A binder for this site on an HTH LytTR-type domain-containing protein from Eubacteriales has to cover exposed tyrosine and tryptophan rings on the target's strands. Their broad faces suit nonpolar partners, while their polar groups and the nearby lysines need hydrogen bonds, opposite charges or access to water.

The target sequence: MYIMSEDYLWMKVSLKDIYYFETIKSSHYCKVVHKEGTGKIHADVKPLYEKVAPYFFQTKSSTLANLDLVRKVDTRNRILYFEENIFCTYAQRLGRELKEKLELYNYRSYRKKANE

The starting design, an 84-residue minibinder: MERISQEEVQRASKLMNENPEEIERQLAAMSDRRLEGITKKLTSYLNFLDLSELGMPPAEAENLLFRILQVIGRIFKKKAEERN

Predicted starting complex, target first:
């Protein structure tokens, strides 16, 4: 996916390296948080979700998260951690569905680790 | 979703190959709104639309649109530096 970095460089980023997308308020841009940094794309959430499904789950109206990359969940504060300092939140109404999906992804991630 | 005509693509391809400084001058003379509109069109094709619609091989079209985006990125970077 082609994104613009904070340094105004256009770059191609693989979906597997993207943690989450989040809308930028009052714009037609989404922030893209990925393994090498942060950038943005010109897209609305709905067309973006349709393009990146099934790899991304809509965790709230403004956010699409890569559940394969989630390492920890804080259910009290509704936070998905990708790294210690990289995280996004999820809507309370989606907690049950998200938890079920994360159990599937955690199983798959555990299997990958065991086979290394 | 905004589209790019095959005529526009062929003209841009020719200019990028023959006189890349001229395309940069033309883009730099445009308003920010116009540049954002062009950015939207190019990224729509790169990320969502079918590059085969542009009347050239998809890999060639991808490279052309990416090169134009990089020019626009340099223009925005220069404008951002001038504000500081």
């Amino acid at each position: 996916m082609y994104i613009m970095s904070e340094d105004y460089l256009w770059m191609k980023v693989s979906l597997k390296d993207i943690y989450y997308f989040e809308t930028i308020k009052s714009s037609h841009y989404c922030k893209v948080v990925h393994k090498e940094g942060t950038g943005k794309i010109h897209a609305d959430v709905k067309p973006l979700y349709e393009k990146v499904a099934p790899y991304f789950f809509q965790t709230k109206s403004s956010t699409l998260a890569n559940l394969d990359l989630v390492r920890k969940v804080d259910t009290r504060n509704r936070i998905l951690y990708f790294e210690e300092n990289i995280f996004c939140t999820y809507a309370q109404r989606l907690g049950r569905e998200l938890k079920e999906k994360l159990e599937l992804y955690n199983y798959r991630s555990y299997r990958k680790k065991a086979n290394e | 979703m905004e589209r790019i005509s095959q005529e526009e693509v062929q003209r841009a391809s020719k200019l990028m190959n023959e006189n890349p400084e001229e395309i940069e001058r033309q883009l730099a003379a445009m308003s920010d709104r116009r540049l954002e509109g062009i950015t939207k069109k190019l990224t729509s094709y790169l990320n969502f639309l079918d590059l085969s619609e542009l009347g050239m091989p998809p890999a060639e079209a991808e490279n052309l649109l990416f090169r134009i985006l990089q020019v626009i990125g340099r223009i925005f970077k220069k404008k951002a530096e001038e504000r500081n």

The binder's third helix runs past target Tyr2, Trp10 and His42, and its fourth meets target Tyr2, Tyr8, Trp10, Met11 and Lys12. All structures here are computed, and every outcome comes from comparing predicted interfaces rather than from measurement. Each candidate makes two substitutions in the parent sequence, the best binder design so far.

## K40R and F76M

Could K40R and F76M boost the binder's affinity for the target? Yes, they likely boost binding, and this candidate becomes the parent sequence.

On the third helix, Arg40 keeps the lysine's charge and its contact with target His42. On the fourth, flexible Met76 replaces a rigid ring against target Tyr8. Binder Asn47 and Phe48 also gain contact with target Ile41, suggesting a closer fit that cannot be credited to either substitution alone.

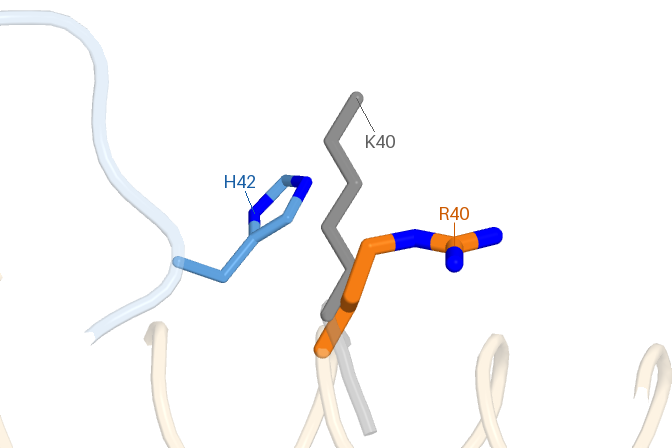
K40R beside target His42, with the old side chain gray, the new one orange and the target blue. Each close-up shows one of several predicted models, with close polar atoms joined by dashes; the text goes by what most predictions agree on, which may be fewer bonds.

## F66L and M76G

Which direction does binding move with F66L and M76G? Downward, in the prediction.

Binder Phe66 spans target Tyr2, Trp10 and Met11, whereas leucine reaches only Tyr2. Gly76, lacking a side chain, hardly meets target Tyr8. The salt bridge from binder Glu62 to target Lys12 also disappears, and new hydrogen bonds elsewhere apparently do not compensate.

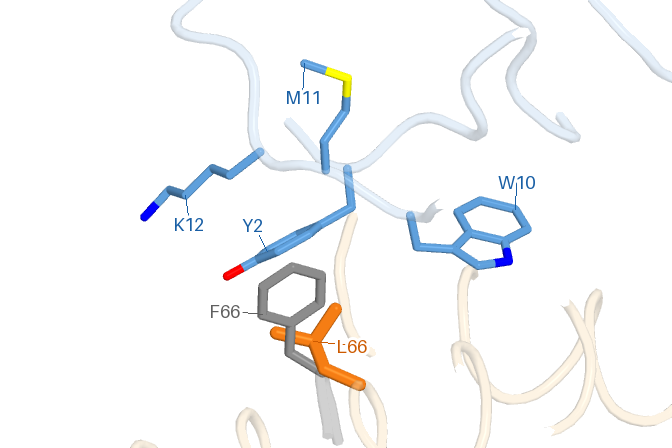
F66L among target Tyr2, Trp10, Met11 and Lys12.

## E62Q and K77E

True or false: E62Q with K77E would boost affinity. False; predicted affinity goes down sharply.

Gln62 keeps the hydrogen bond to target Tyr2 but, being neutral, loses the salt bridge to target Lys12. Glu77 lies against target Tyr8 as the lysine does, with the opposite charge. Either change in charge could contribute.

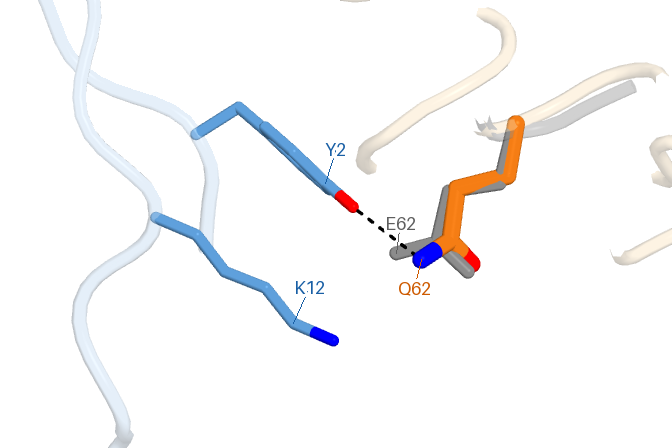
E62Q with target Tyr2 and Lys12.

## N47F and A80L

Are N47F and A80L likely to make the binder stickier? No, likely much less sticky.

Phe47 retains the asparagine's neighbors, but its ring cannot hydrogen-bond to the backbone of target Tyr2. Its own backbone bonds to target Lys51, while binder Phe48 loses target Ile41 and Leu48, and the Glu62 salt bridge breaks. Leu80, like alanine, touches target Tyr8. The pair seems to unsettle the surrounding interface.

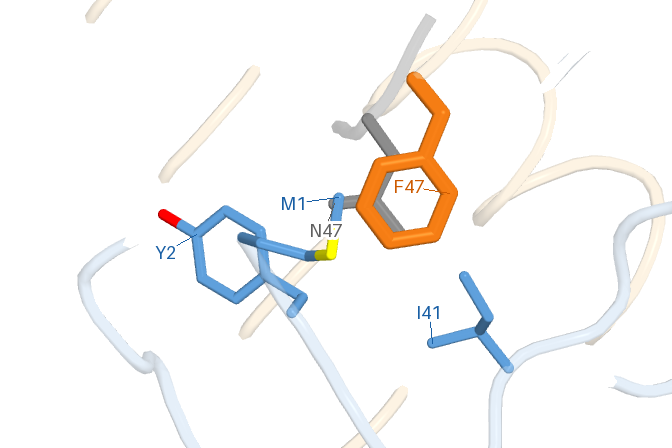
N47F near target Met1, Tyr2 and Ile41.

## G73V and K77R

In which direction do you expect G73V and K77R to shift affinity? Downward; affinity likely drops.

Val73 rests on target Trp10, which glycine only grazes, and Arg77 trades packing against target Tyr8 for hydrogen bonds to the backbone of Asp7 and Tyr8. However, binder Phe66 loses target Met11 and binder Met76 loses Tyr8, so the new contacts may cost better ones.

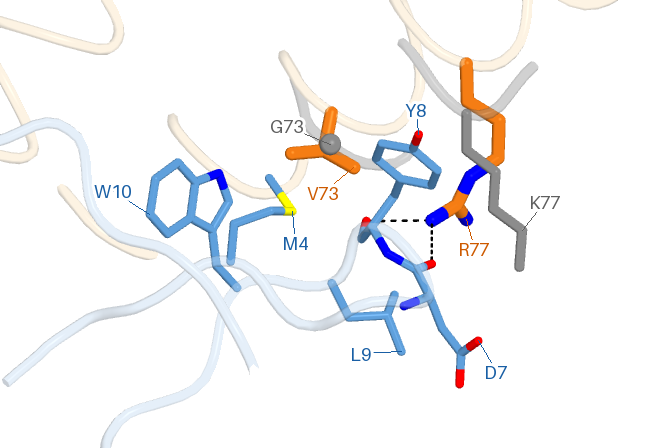
G73V and K77R with target Asp7, Tyr8 and Trp10.

## E62F and Q70R

Could E62F and Q70R strengthen binding? No, they likely weaken it greatly.

Phe62 still touches target Tyr2, but offers neither the glutamate's hydrogen bond to it nor a charge for target Lys12. Arg70, like glutamine, only skims target Trp10, apparently adding little in return.

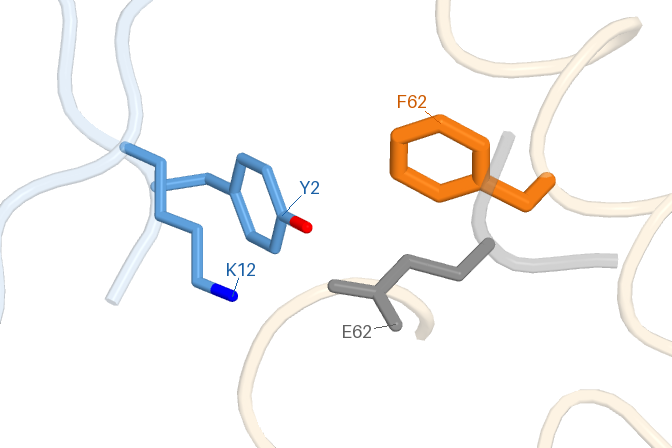
E62F beside target Tyr2 and Lys12.

## Q70F and K77P

Which way does binding move with Q70F and K77P? Steeply downward, as modelled.

Phe70 gives up the glutamine's faint contact with target Trp10, while Pro77 stays against target Tyr8. These small changes do not explain the result. Proline lacks the backbone hydrogen needed for helical bonding and may disturb the fourth helix.

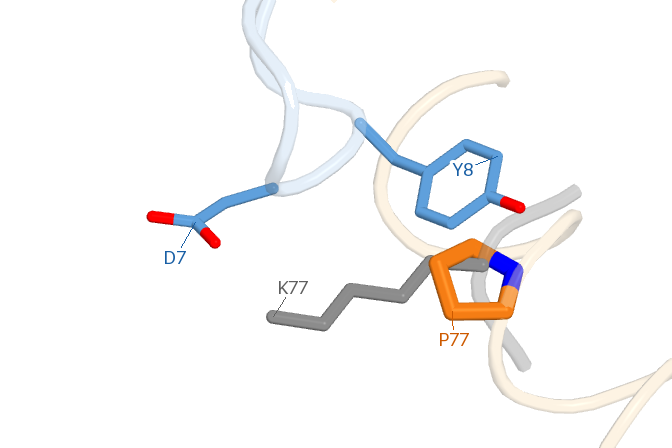
K77P near target Asp7 and Tyr8.

## R40A and L46E

True or false: R40A with L46E would raise affinity. False; affinity is expected to fall.

Both positions keep their partners, Ala40 with target His42 and Glu46 with target Tyr2, although binder Phe48 loses target Ile41. Alanine offers less surface than arginine, and glutamate puts a charge where leucine gives nonpolar cover. Either could be costly.

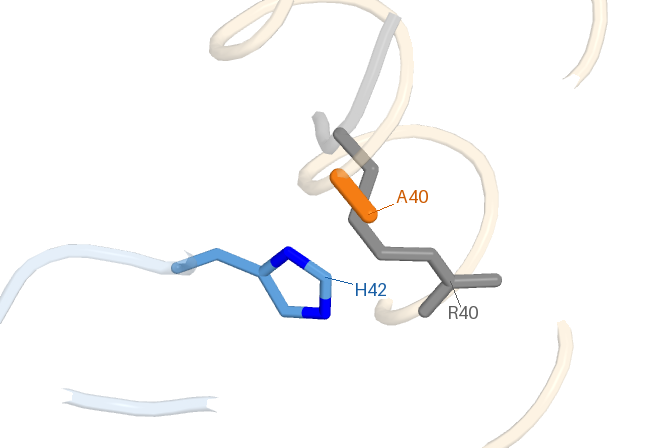
R40A next to target His42.

## R3K and M76F

Are R3K and M76F likely to make the binder stickier? No, likely less sticky.

Position 3, in a binder loop, has no lasting target contact as arginine or lysine. Phe76 restores the starting ring against target Tyr8. The outcome fits a preference for pliable methionine there, though an indirect effect of R3K remains possible.

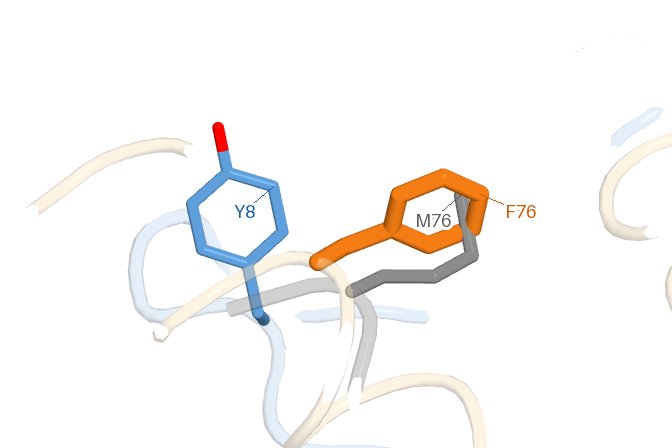
M76F beside target Tyr8.

## G73V and M76Y

Can you predict how G73V and M76Y shift affinity? Downward; it likely drops.

This time Val73 only brushes target Tyr8 and Trp10, as glycine does. Tyr76 loses the methionine's hold on Tyr8, binder Lys77 also leaves that ring, and binder Phe66 loses target Met11. The added bulk may keep the fourth helix from settling.

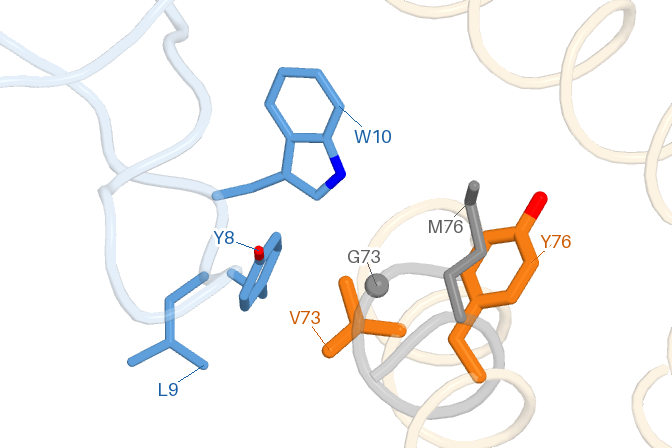
G73V and M76Y with target Tyr8, Leu9 and Trp10.

## E60L and V71A

Could E60L and V71A boost binding? No, binding likely stays about level, and the parent sequence is kept.

Both positions lie on the fourth helix, but neither engages the target consistently before or after. That may be why removing a charge and shortening a side chain matter so little.

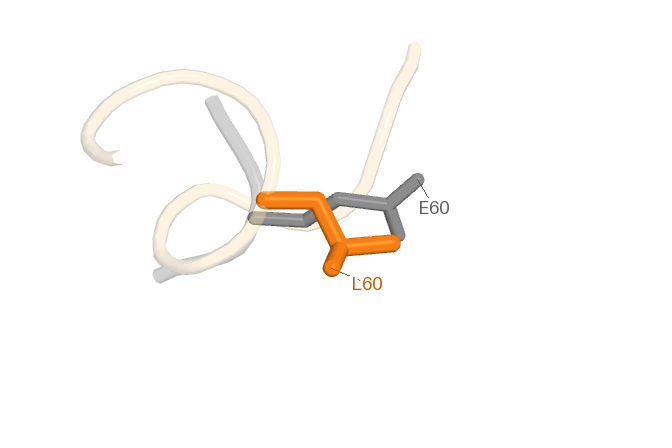
E60L, with no target residue close enough to draw.

## L46A and K77F

Which direction does binding take with L46A and K77F? It is predicted to move downward.

Ala46 still meets target Tyr2, with less nonpolar surface than leucine. Phe77 keeps target Tyr8 and adds Asp7, an acidic residue that offers a nonpolar ring little. Thinner cover at one position or lost charge at the other could be responsible.

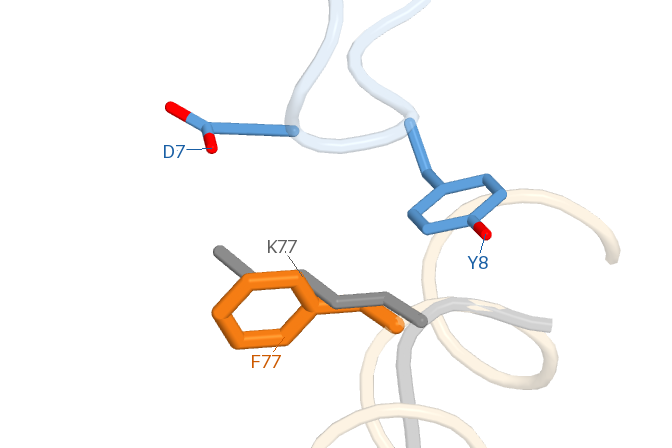
K77F beside target Asp7 and Tyr8.

## G73S and K77S

True or false: G73S with K77S would improve affinity. False; computed affinity goes down.

Ser73 adds a hydrogen bond to the backbone of target Tyr8, but short Ser77 no longer reaches the target reliably. Binder Met76 also loses Tyr8, and binder Phe66 loses target Met11. The new bond seems a poor exchange for this packing.

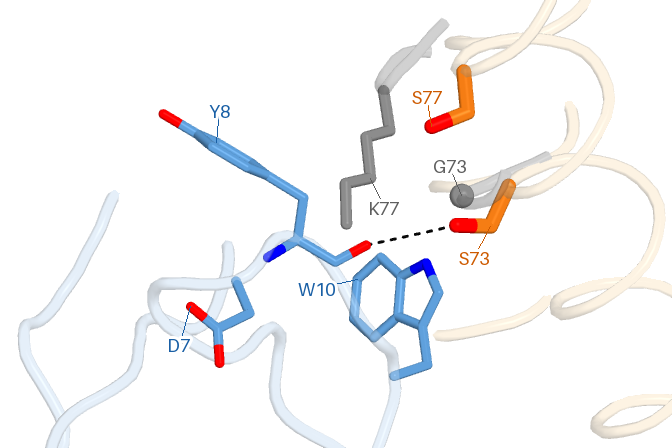
G73S and K77S with target Asp7, Tyr8 and Trp10.

## E62R and G73L

Is the binder likely to be stickier with E62R and G73L? No, likely far less sticky.

Leu73 reaches target Met4, Tyr8, Leu9 and Trp10, well beyond glycine. But Arg62 loses the hydrogen bond to target Tyr2 and the salt bridge to Lys12, which it may now repel. Binder Thr39 and Leu46 also part from Trp10 and Tyr2, respectively. A local gain in contact can accompany a poorer overall fit.

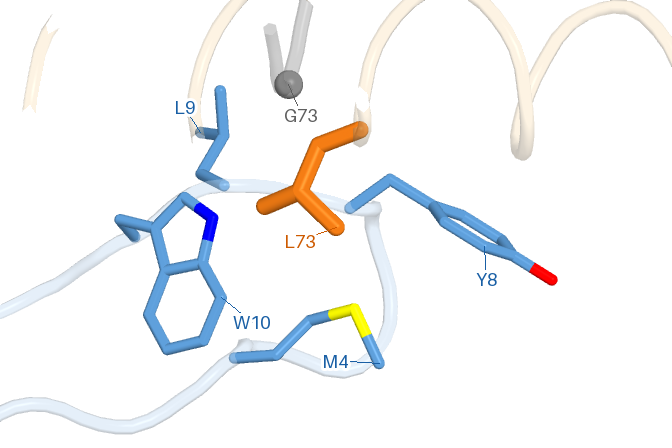
G73L among target Met4, Tyr8, Leu9 and Trp10.

## F48L and Q70Y

Which way would you expect F48L and Q70Y to shift affinity? Downward; it likely drops a long way.

Binder Phe48 nestles among target Ile41, Ala43, Leu48 and Lys51, and the smaller leucine keeps only Lys51. Tyr70 swaps a marginal contact with target Trp10 for one with target Leu9. Uncovering the nonpolar patch plausibly contributes, though the substitutions are not separated.

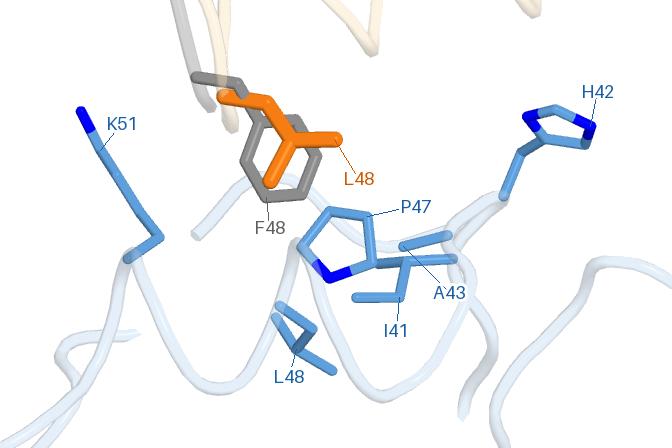
F48L with target Ile41, Ala43, Leu48 and Lys51.

## E62M and R83S

Could E62M and R83S tighten binding? No, they likely reduce it greatly.

Met62 lies against target Tyr2 but loses both the hydrogen bond and the salt bridge to target Lys12. Binder position 83 has no stable target contact either way. Every candidate so far that replaces Glu62 fares much worse, whatever accompanies it, which suggests that the carboxylate matters.

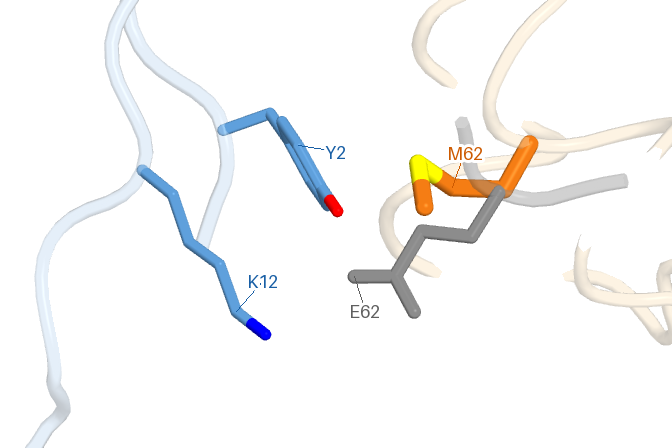
E62M near target Tyr2 and Lys12.

## L69I and M76K

Where does binding move with L69I and M76K? Downward, according to the prediction.

Ile69 keeps the leucine's contact with target Trp10, and Lys76 keeps the methionine's with target Tyr8, so the contacts leave this unexplained. Branching nearer the backbone at 69, or a charge at 76, may suit these rings less well.

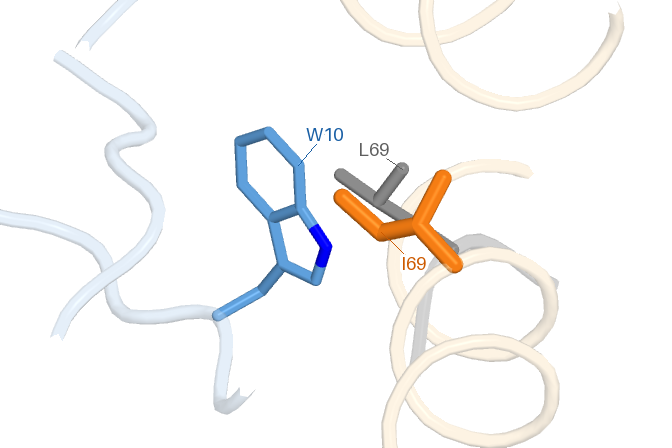
L69I beside target Trp10.

## V9A and T43S

True or false: V9A with T43S would boost affinity. True, predicted affinity goes up, and both substitutions join the parent sequence.

Binder position 9, on the first helix, has no regular target contact as valine or alanine. Ser43 keeps the threonine's hydroxyl and its place against target Trp10, minus a methyl group. The smaller residue may fit more easily, but the unchanged contacts do not show which substitution helps.

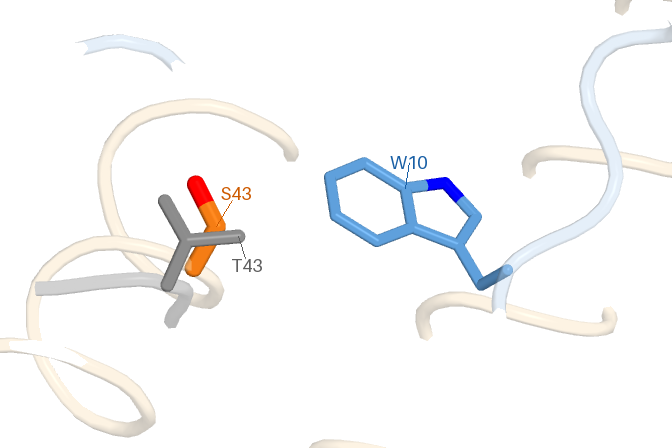
T43S next to target Trp10.

## T39D and L69M

Can you predict the direction in which T39D and L69M shift affinity? Downward; affinity likely drops.

Both positions stay against target Trp10, and Asp39 adds a hydrogen bond to it, so the contacts show no obvious loss. Drawing a carboxylate partly out of water may cost more than the bond returns, or methionine may fit less snugly than leucine.

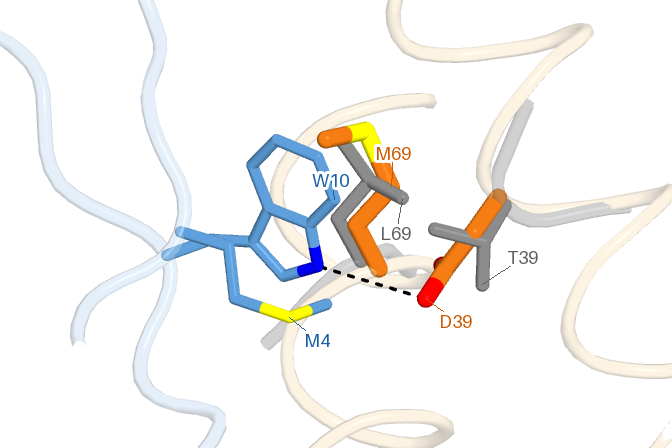
T39D and L69M with target Met4 and Trp10.

## What the target favors

The best design carries V9A, K40R, T43S and F76M. It is predicted to bind far better than the start, and its interface is modelled with confidence.

Its sequence: MERISQEEAQRASKLMNENPEEIERQLAAMSDRRLEGITRKLSSYLNFLDLSELGMPPAEAENLLFRILQVIGRIMKKKAEERN

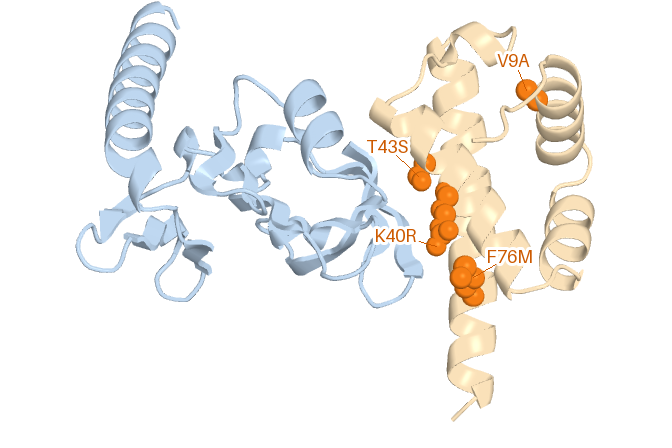
The final complex, with the target pale blue, the binder pale orange and side chains that differ from the start as orange spheres.

Because substitutions come in pairs, preferences at single positions are inferences. The predictions most consistently favor glutamate at binder position 62, linking target Tyr2 and Lys12. They also favor Asn47 for its bond to the target backbone, Phe48 on the nonpolar patch around target Ile41, and Phe66 across target Tyr2, Trp10 and Met11.

Around the target's rings, the favored arrangement puts binder Leu46 on Tyr2, Arg40 on His42, and Thr39, Ser43 and Leu69 on Trp10. Flexible Met76 and Lys77, with small Ala80, cover target Tyr8, and binder position 73 stays glycine. The predictions argue against removing the negative charge at 62, shrinking the phenylalanines at 48 and 66, enlarging 73, putting proline in the fourth helix, or gaining a hydrogen bond at the expense of existing packing.